Fitting an antibody to a mixed polar and nonpolar surface

A protein surface that mixes charged and nonpolar side chains poses two problems at once. A binder gains by shielding the nonpolar groups from water, but pays for any charge it buries without a partner. The largely helical site considered here, on 2-C-methyl-D-erythritol 2,4-cyclodiphosphate synthase from Bacillota, was such a surface, and the binder was an antibody Fv. Binding was never measured; every structure and outcome described came from computational prediction.

Target sequence: MEKYRIGFSVDIHQLSEGNGIYVGGIYIPCNKKSVAHSDGDCLLHAIAESILGALALGDLGKFFPPSDESIKGIASSKIAEFAVSKMFEQNYKINNIDCSIVLESPKLAKYMDEIKTNIAKLLFTDITNVSIKAGTNEKIGELGQGKAIQCFSTVMLVSDNK

Starting antibody: VH: QVQLVESGGVVVQPGGSLRLSCAASGFTFSSYYMHWVRQAPGKGLEWVSLIGFTNYNTHYSDSVKGRFTISRDNSKNSLYLQMNSLRTEDTALYYCAKEPSPTSAGIAFDAWGQGTLVTVSS VL: QSVLTQPPSASGTPGQRVTISCSGSSASFRFRSVNWYQHLPGTAPKLLIYSNDKRPSGVPDRFSGSKSGTSASLAISGLQSEDEADYYCAAARMFEGLVFGGGTKLTVL

Modelled complex:
Amino acid sequence: MEKYRIGFSVDIHQLSEGNGIYVGGIYIPCNKKSVAHSDGDCLLHAIAESILGALALGDLGKFFPPSDESIKGIASSKIAEFAVSKMFEQNYKINNIDCSIVLESPKLAKYMDEIKTNIAKLLFTDITNVSIKAGTNEKIGELGQGKAIQCFSTVMLVSDNK
Amino acid sequence: QVQLVESGGVVVQPGGSLRLSCAASGFTFSSYYMHWVRQAPGKGLEWVSLIGFTNYNTHYSDSVKGRFTISRDNSKNSLYLQMNSLRTEDTALYYCAKEPSPTSAGIAFDAWGQGTLVTVSS
Amino acid sequence: QSVLTQPPSASGTPGQRVTISCSGSSASFRFRSVNWYQHLPGTAPKLLIYSNDKRPSGVPDRFSGSKSGTSASLAISGLQSEDEADYYCAAARMFEGLVFGGGTKLTVL
Repeated sequence: MEKYRIGFSVDIHQLSEGNGIYVGGIYIPCNKKSVAHSDGDCLLHAIAESILGALALGDLGKFFPPSDESIKGIASSKIAEFAVSKMFEQNYKINNIDCSIVLESPKLAKYMDEIKTNIAKLLFTDITNVSIKAGTNEKIGELGQGKAIQCFSTVMLVSDNK
Repeated sequence: QVQLVESGGVVVQPGGSLRLSCAASGFTFSSYYMHWVRQAPGKGLEWVSLIGFTNYNTHYSDSVKGRFTISRDNSKNSLYLQMNSLRTEDTALYYCAKEPSPTSAGIAFDAWGQGTLVTVSS
Repeated sequence: QSVLTQPPSASGTPGQRVTISCSGSSASFRFRSVNWYQHLPGTAPKLLIYSNDKRPSGVPDRFSGSKSGTSASLAISGLQSEDEADYYCAAARMFEGLVFGGGTKLTVL
């Protein structure tokens, strides 16, 4: 019989002046950059952590501690690959995933199809199983002042009993 | 009719640079991921690089990272590969290839060009 | 690192059925879609099979694909002299495009 697991994660990254940000493996030119030890892809981090959470393996800090000099500058795609490999090792696959992005600027609308396509490729799943939404924080707080990007990921995994 | 036509392959010395072009027609170029694939003499197919809908979504094989840059000009329906610091092992027939529309998790190449030959020798 | 292993050669006589195997070394192979390409010397590669077992329009139904666990197969029934070509399997890598098998040279005797 099929088994299901659910995972959830919230990640937030500080933004400062710069030339662009990564979202879902897409570099988006803008006057901001993410302040991070990695390439700062908040969406990929949230996705990776939600998968680890669904597997009850803990959070990213367990596997990619900020204090570990050997992983300084690691690409967020490698962090996501790690989580996906753990999912496959436990014989799970993506049932569906739903993500929300809180970002004041830049607008993500023209990048959204490409972001969804990249996430579907990353997760080895059909694009119809990937939902990604973006909005602002209505000018409220540090998020609403454009000083941060916040990403939410909810994932359902389904067992592949082969 | 989907067509992809590569050009720019020539003989070049090691350490040199070369830019390949691929002219696309018969489809909405800006809506498709594009790839470069190569075949060295006597060898099999090797994936080289991909580009998404924009110049800001690029990926490379480990053998070319840092030396090759893929780009596209959607207004000219053209794909490019800038090759720097060329090595003899980069000698190959270079194909451009098109993905179909995004669907399931697989990547397929439903259209290919005829290739352009790059020879890196002294 | 994914490696796709194919036999370097295969052969058959006209009318026979020939299979070409493709095996993956990574745990994720069973979740990857496998594609097959025909490559005739002097021409562009041609997509024969996508999503493990589906044929694009214009590919004869004597070409078929299958996949089970760590292995995929291309079968060619009713072998014809024009089927003499190189055949490649391919599967997606995470974020990094495709991995091709080493290719199988099919000889029609």

Residues are numbered sequentially along each chain, not by an antibody scheme, and those without a heavy-chain or light-chain label belong to the target. In each round, a script made one or two replacements in the baseline, the best design up to that point.

Round 1 changed heavy-chain threonine 54 to aspartate and heavy-chain tyrosine 56 to proline, both in CDR-H2. The threonine had hydrogen-bonded to Glu114, while the tyrosine lay against Tyr27 and Pro29 and shared a backbone hydrogen bond with Tyr27. The variant was predicted to be far less able to bind and was discarded. It could not be placed reliably on the target. Aspartate may have repelled Glu114, and proline may have distorted the loop, but neither was tested alone.

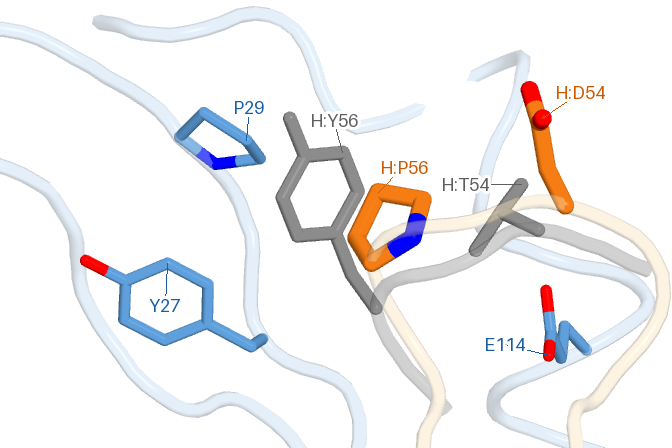
Heavy-chain threonine 54 to aspartate and tyrosine 56 to proline, with old side chains gray, new ones orange, and target Tyr27, Pro29 and Glu114 blue. These views use one predicted model apiece and draw its polar contacts as dashes; the text follows the consensus of the predictions, so the two can differ.

Round 2 changed light-chain methionine 94 to leucine in CDR-L3, where the methionine had rested against Glu81, Val84 and Phe124. In the model, the replacement seemed neutral for binding, and the baseline stood. Leucine only grazed Glu81 and Leu122, so the contacts did not explain why it cost so little.

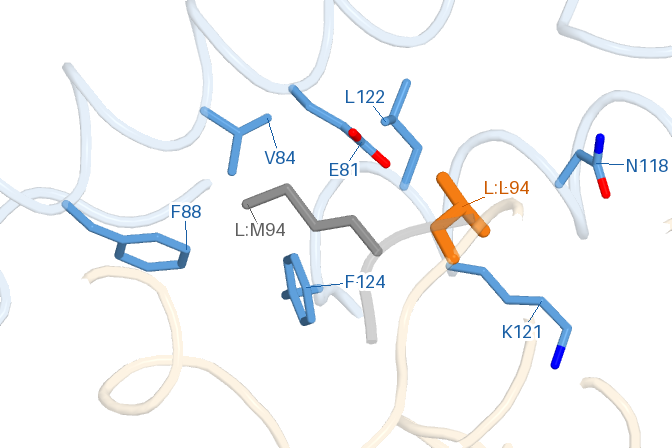
Light-chain methionine 94 to leucine, with target Glu81, Val84, Leu122 and Phe124.

Round 3 changed heavy-chain phenylalanine 53 to methionine and heavy-chain histidine 59 to asparagine. The phenylalanine had leaned on Glu114 and hydrogen-bonded to it through its backbone; the histidine had no lasting target contact. Checked in silico, the pair looked like a downgrade. Methionine kept both interactions and asparagine found no partner, but hydrogen bonds from heavy-chain Tyr33 and Asn57 to target Asn118 vanished, as did the backbone bond with Tyr27. Either replacement could have shifted the loop.

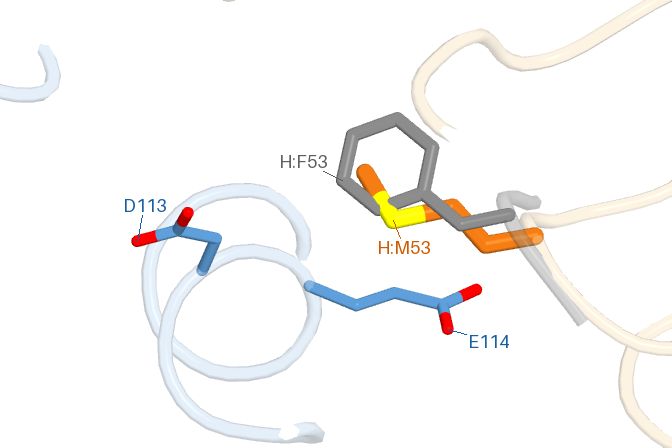
Heavy-chain phenylalanine 53 to methionine, with target Asp113 and Glu114.

Round 4 changed heavy-chain alanine 105 to leucine in CDR-H3 and light-chain phenylalanine 31 to leucine in CDR-L1. The alanine had touched Thr125, and the phenylalanine Phe88, Lys93 and Asp160. This antibody was expected to be much less able to bind. The heavy-chain leucine held no contact, while the light-chain leucine sat among Val84, Ser85, Phe88 and Phe124, and its loop neighbors let go of Phe88, Asn91 and Phe124. The aromatic ring may have positioned CDR-L1, though the heavy-chain replacement could have shared the blame.

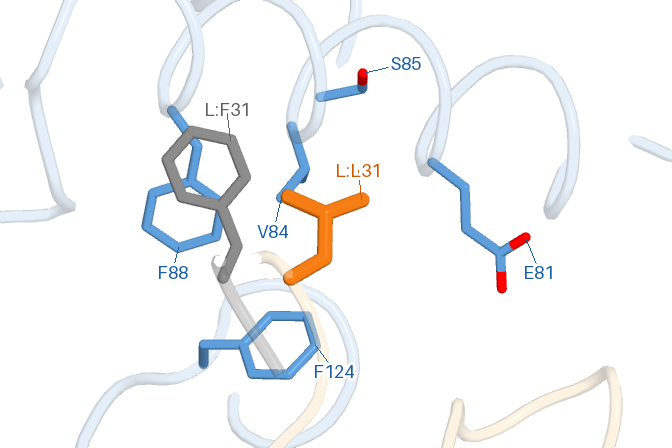
Light-chain phenylalanine 31 to leucine, the old binder overlaid on the new pose, with target Val84, Ser85, Phe88 and Phe124.

Round 5 changed heavy-chain glycine 52 to threonine and heavy-chain threonine 54 to alanine. The glycine had brushed Glu114, to which the original threonine was hydrogen-bonded. The pair seemed to hurt predicted binding severely, and no dependable arrangement of the complex emerged. Crowding where there had been no side chain, or loss of the bonding hydroxyl, could have been responsible.

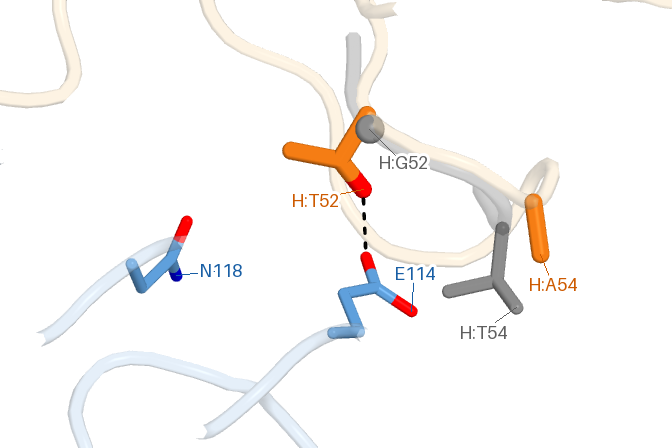
Heavy-chain glycine 52 to threonine and threonine 54 to alanine, with target Glu114 and Asn118.

Round 6 changed heavy-chain serine 104 to proline, at a CDR-H3 position with no persistent target contact. By computation it looked like a wash and was not kept. Proline reached Asp126, while heavy-chain Tyr33 lost its hydrogen bond to Asn118, perhaps an even trade.

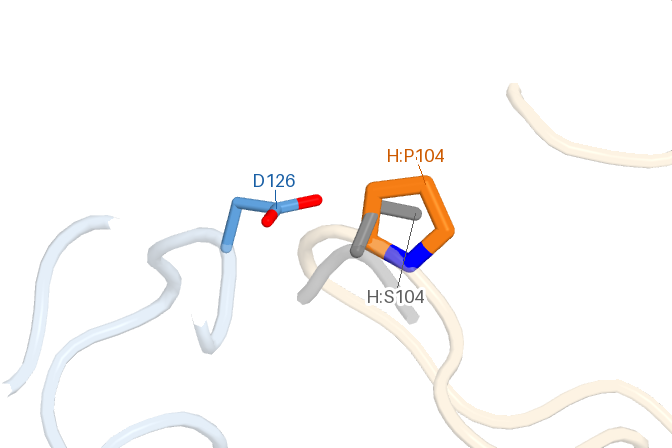
Heavy-chain serine 104 to proline, with target Asp126.

Round 7 changed light-chain serine 28 to isoleucine and light-chain alanine 92 to glutamine. The serine had lain against Phe88, and the alanine had just reached Phe124. The variant was predicted to be better able to bind and became the baseline. Isoleucine had no regular partner, but glutamine covered Phe124 and hydrogen-bonded to the backbone of Lys121. Nearby, light-chain Met94 gained Ser85 and light-chain Phe95 gained Glu81, although the heavy chain lost its hydrogen bonds to Asn118 and Tyr27. Glutamine's longer reach and amide group offered a plausible explanation, but the gain belonged to the pair.

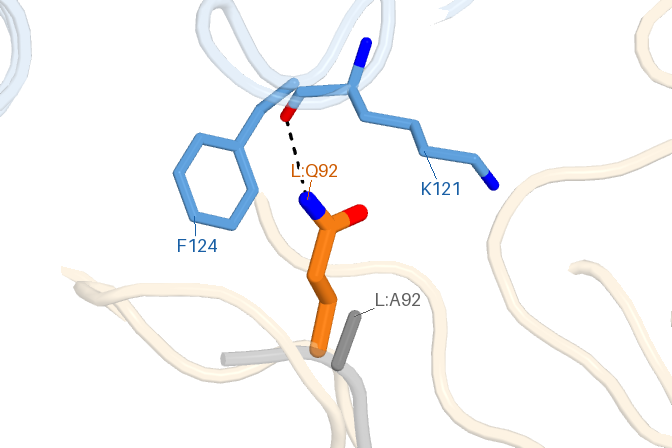
Light-chain alanine 92 to glutamine, with target Lys121 and Phe124.

Round 8 changed heavy-chain tyrosine 33 to glutamate in CDR-H1 and heavy-chain threonine 54 to serine. The tyrosine had spanned Glu114, Thr117 and Lys121, while the threonine now only skimmed Glu114. The replacements seemed to hurt modelled binding. Glutamate formed a salt bridge with Lys121, serine stayed at the edge of Glu114, and heavy-chain Asn57 drew away from Glu114. A charge pair, which must shed water to form, may have been poor compensation for the ring's broad surface.

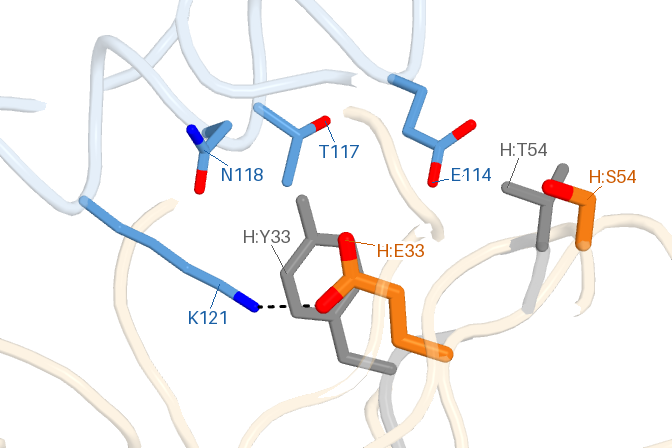
Heavy-chain tyrosine 33 to glutamate and threonine 54 to serine, with target Glu114, Thr117 and Lys121.

Round 9 changed heavy-chain phenylalanine 53 to tyrosine and heavy-chain proline 102 to aspartate. The phenylalanine had touched Asp113 and Glu114, bonding to the latter through its backbone, and the proline had touched Thr117. In silico, this looked like a step down. Tyrosine held on to Glu114 and added a hydrogen bond to Thr117, but aspartate landed near Asp126. Repulsion between the carboxylates may have outweighed the new bond.

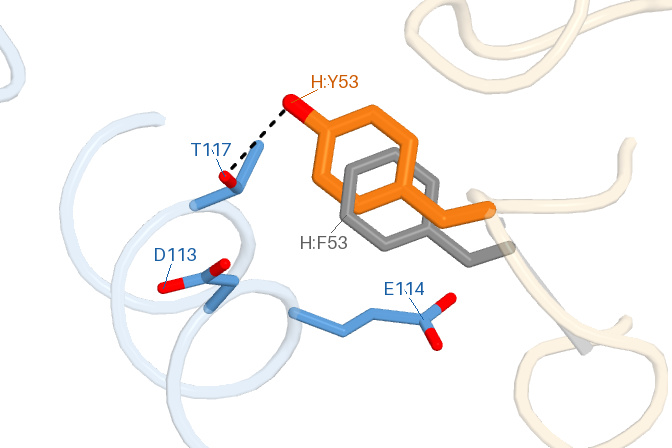
Heavy-chain phenylalanine 53 to tyrosine, with target Asp113, Glu114 and Thr117.

Round 10 changed heavy-chain threonine 54 to asparagine and heavy-chain threonine 103 to isoleucine. The first had made glancing contact with Glu114, the second with Asp126 and Ile127. The antibody was predicted to be about as able to bind as before, so the baseline stood. Asparagine hydrogen-bonded to Glu114, isoleucine remained peripheral, and heavy-chain Pro102 left Thr117. A neutral hydrogen-bond donor apparently was acceptable beside the glutamate.

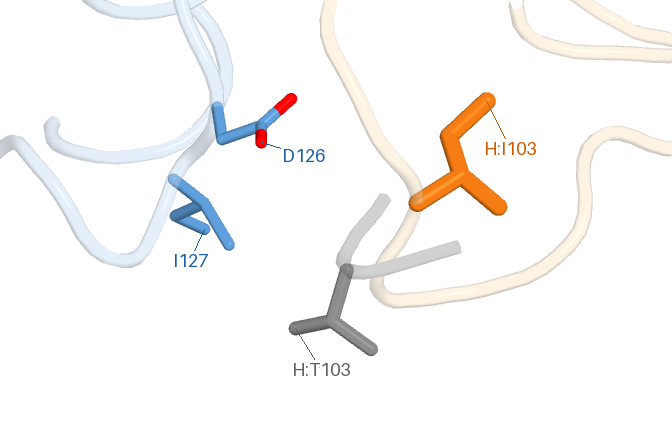
Heavy-chain threonine 103 to isoleucine, with target Asp126 and Ile127.

Round 11 changed heavy-chain tyrosine 56 to glycine. The tyrosine had rested on Tyr27 and Pro29. In the model, the replacement seemed to help binding, and it was carried forward. Glycine restored the backbone hydrogen bond with Tyr27 that had lapsed in round 7, and heavy-chain Thr54 settled against Glu114 with a backbone bond of its own. Tyrosine had allowed the Tyr27 bond in the starting design, but in this baseline glycine's flexibility probably made the fit easier.

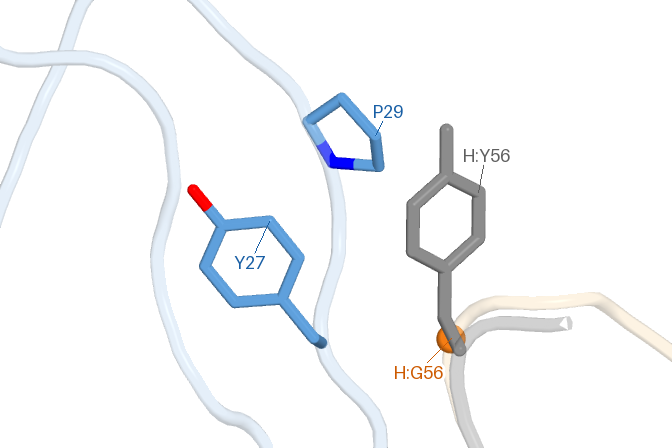
Heavy-chain tyrosine 56 to glycine, with target Tyr27 and Pro29.

Round 12 changed heavy-chain phenylalanine 53 to lysine and light-chain phenylalanine 95 to leucine. The heavy-chain residue had covered Asp113, Glu114 and Thr117, and the light-chain residue Leu44, Ser77 and Leu122. The computed result looked like a large downgrade. Lysine retained only Glu114, backbone bond included, and formed no salt bridge despite its acidic neighbors. Leucine lay against Ser77, Lys78 and Glu81, and heavy-chain Thr54 lost its grip on Glu114. Removing both rings probably loosened both sides of the interface.

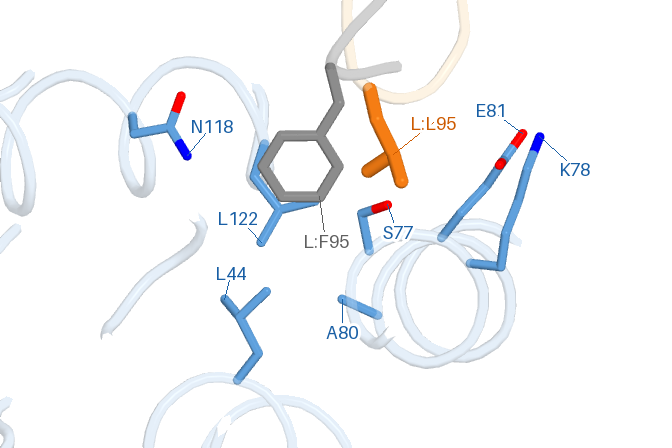
Light-chain phenylalanine 95 to leucine, with target Leu44, Ser77, Lys78, Glu81 and Leu122.

Round 13 tried heavy-chain serine 104 to proline on the newer baseline, where the serine still lacked a regular partner. The variant was expected to bind about equally well and was not retained. Proline did not engage the target either, though light-chain Arg32 moved closer to Phe124. The loop seemed simply to tolerate the stiffer residue.

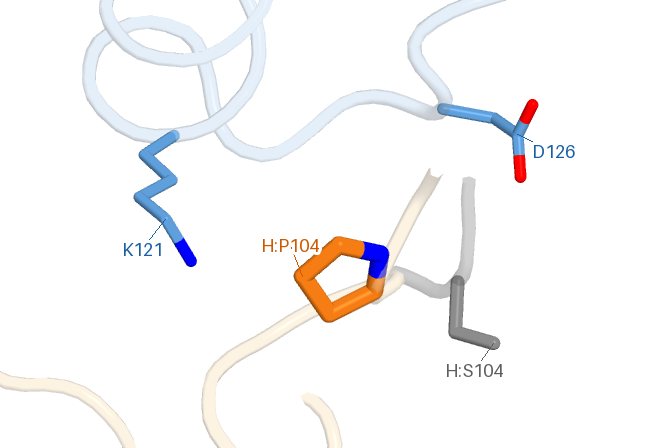
Heavy-chain serine 104 to proline, with target Lys121 and Asp126.

Round 14 changed heavy-chain phenylalanine 53 to leucine and light-chain phenylalanine 95 to tyrosine. As before, the former had met Asp113, Glu114 and Thr117, the latter Leu44, Ser77 and Leu122. The pair seemed to weaken predicted binding. Leucine kept only the Glu114 interactions, while tyrosine gave up Leu44 and hydrogen-bonded to Asn118. The added bond perhaps failed to repay the lost packing.

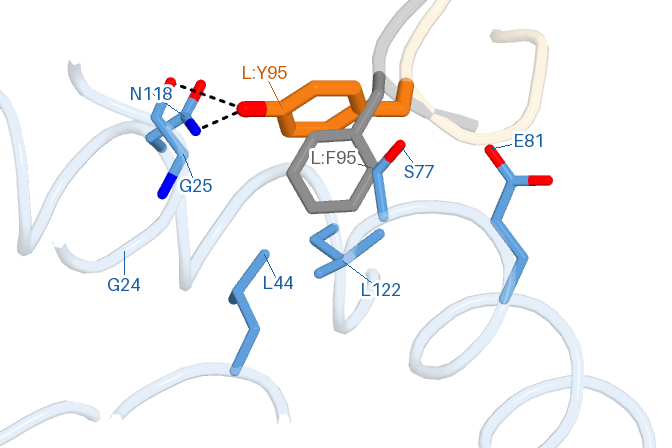
Light-chain phenylalanine 95 to tyrosine, with target Leu44, Ser77, Asn118 and Leu122.

Round 15 changed heavy-chain phenylalanine 53 to methionine, over the same helical patch, and heavy-chain alanine 105 to serine, where the alanine had grazed Asp126. Checked in silico, the pair looked like a wash and was set aside. Methionine preserved contact with Asp113 and Glu114 and the backbone bond, while serine sat much as alanine had. A long, flexible side chain could apparently stand in for the ring, suggesting that the loss in round 3 arose from the accompanying replacement or the earlier baseline.

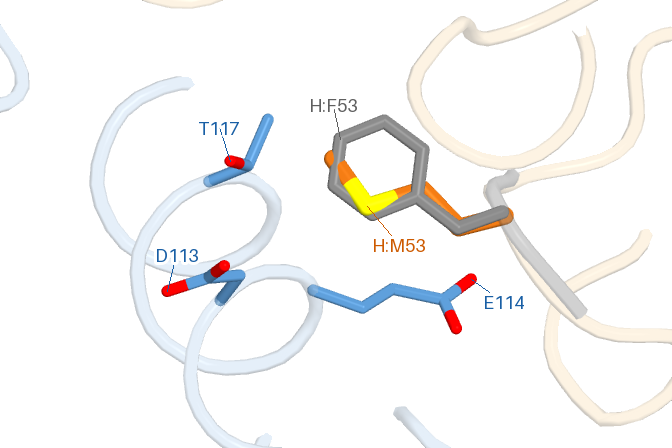
Heavy-chain phenylalanine 53 to methionine, with target Asp113, Glu114 and Thr117.

Round 16 changed heavy-chain phenylalanine 53 to leucine and light-chain methionine 94 to isoleucine. The phenylalanine had bridged Asp113, Glu114 and Thr117, and the methionine Glu81, Val84 and Phe124. The variant was predicted to be less able to bind. Leucine again held only Glu114 and isoleucine only Glu81, although heavy-chain Asn57 regained its bond to Asn118. The branched side chains probably lacked reach, but their effects could not be separated.

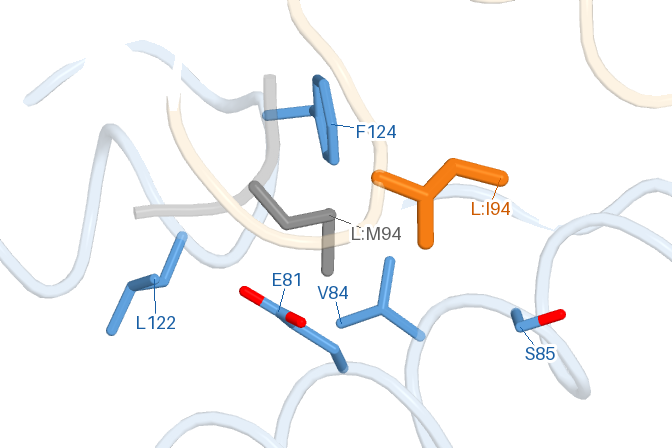
Light-chain methionine 94 to isoleucine, with target Glu81, Val84 and Phe124.

Round 17 changed heavy-chain serine 104 to proline and light-chain arginine 32 to valine. The serine had no settled contact, and the arginine lightly touched Phe124. The pair seemed to help modelled binding and became the baseline. Proline still stood clear of the target, whereas valine fitted against Phe124. Light-chain Met94 gained Phe88, light-chain Glu96 gained Leu122, and light-chain Phe95 traded Ser77 and Leu122 for Lys78. Because proline alone had been neutral on this baseline, valine likely made the difference, alone or in concert with it. A compact hydrocarbon presumably suited the aromatic ring better than a long, charged side chain.

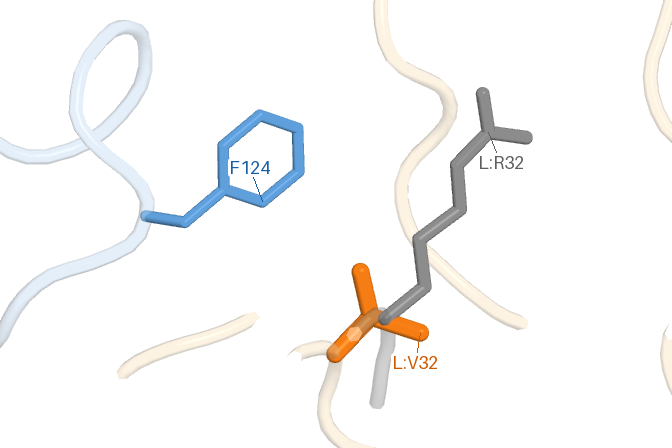
Light-chain arginine 32 to valine, with target Phe124.

This design was the best overall, with a confidently modelled interface and far better predicted binding than the start. It carried heavy-chain Gly56 and Pro104 and light-chain Ile28, Val32 and Gln92.

Final antibody: VH: QVQLVESGGVVVQPGGSLRLSCAASGFTFSSYYMHWVRQAPGKGLEWVSLIGFTNGNTHYSDSVKGRFTISRDNSKNSLYLQMNSLRTEDTALYYCAKEPSPTPAGIAFDAWGQGTLVTVSS VL: QSVLTQPPSASGTPGQRVTISCSGSSAIFRFVSVNWYQHLPGTAPKLLIYSNDKRPSGVPDRFSGSKSGTSASLAISGLQSEDEADYYCAAQRMFEGLVFGGGTKLTVL

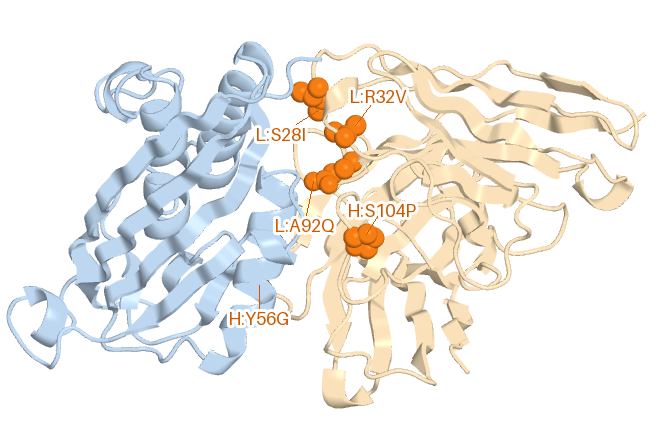
The final complex, with the target pale blue, the antibody pale orange and the side chains that differ from the start as orange spheres.

The predictions favored nonpolar cover for the target patch around Phe88 and Phe124, supplied by light-chain Ile28, Phe31, Val32 and Met94. Beside it they favored the amide of light-chain Gln92, bonded to the backbone of Lys121, and the ring of light-chain Phe95. Lys121 was also met by the aromatic heavy-chain Tyr33 and by a salt bridge from heavy-chain Glu99. Around Glu114, the preferred arrangement was phenylalanine, or possibly methionine, at heavy-chain position 53 and a neutral hydrogen-bond donor at heavy-chain position 54, with heavy-chain Gly56 pairing its backbone with that of Tyr27.

The predictions argued against placing acidic side chains near Glu114 or Asp126, crowding or stiffening CDR-H2, and exchanging interface phenylalanines for leucine, although each of these cautions rested on paired replacements. A new hydrogen bond or salt bridge was no guarantee of better predicted binding when close packing was lost along with it.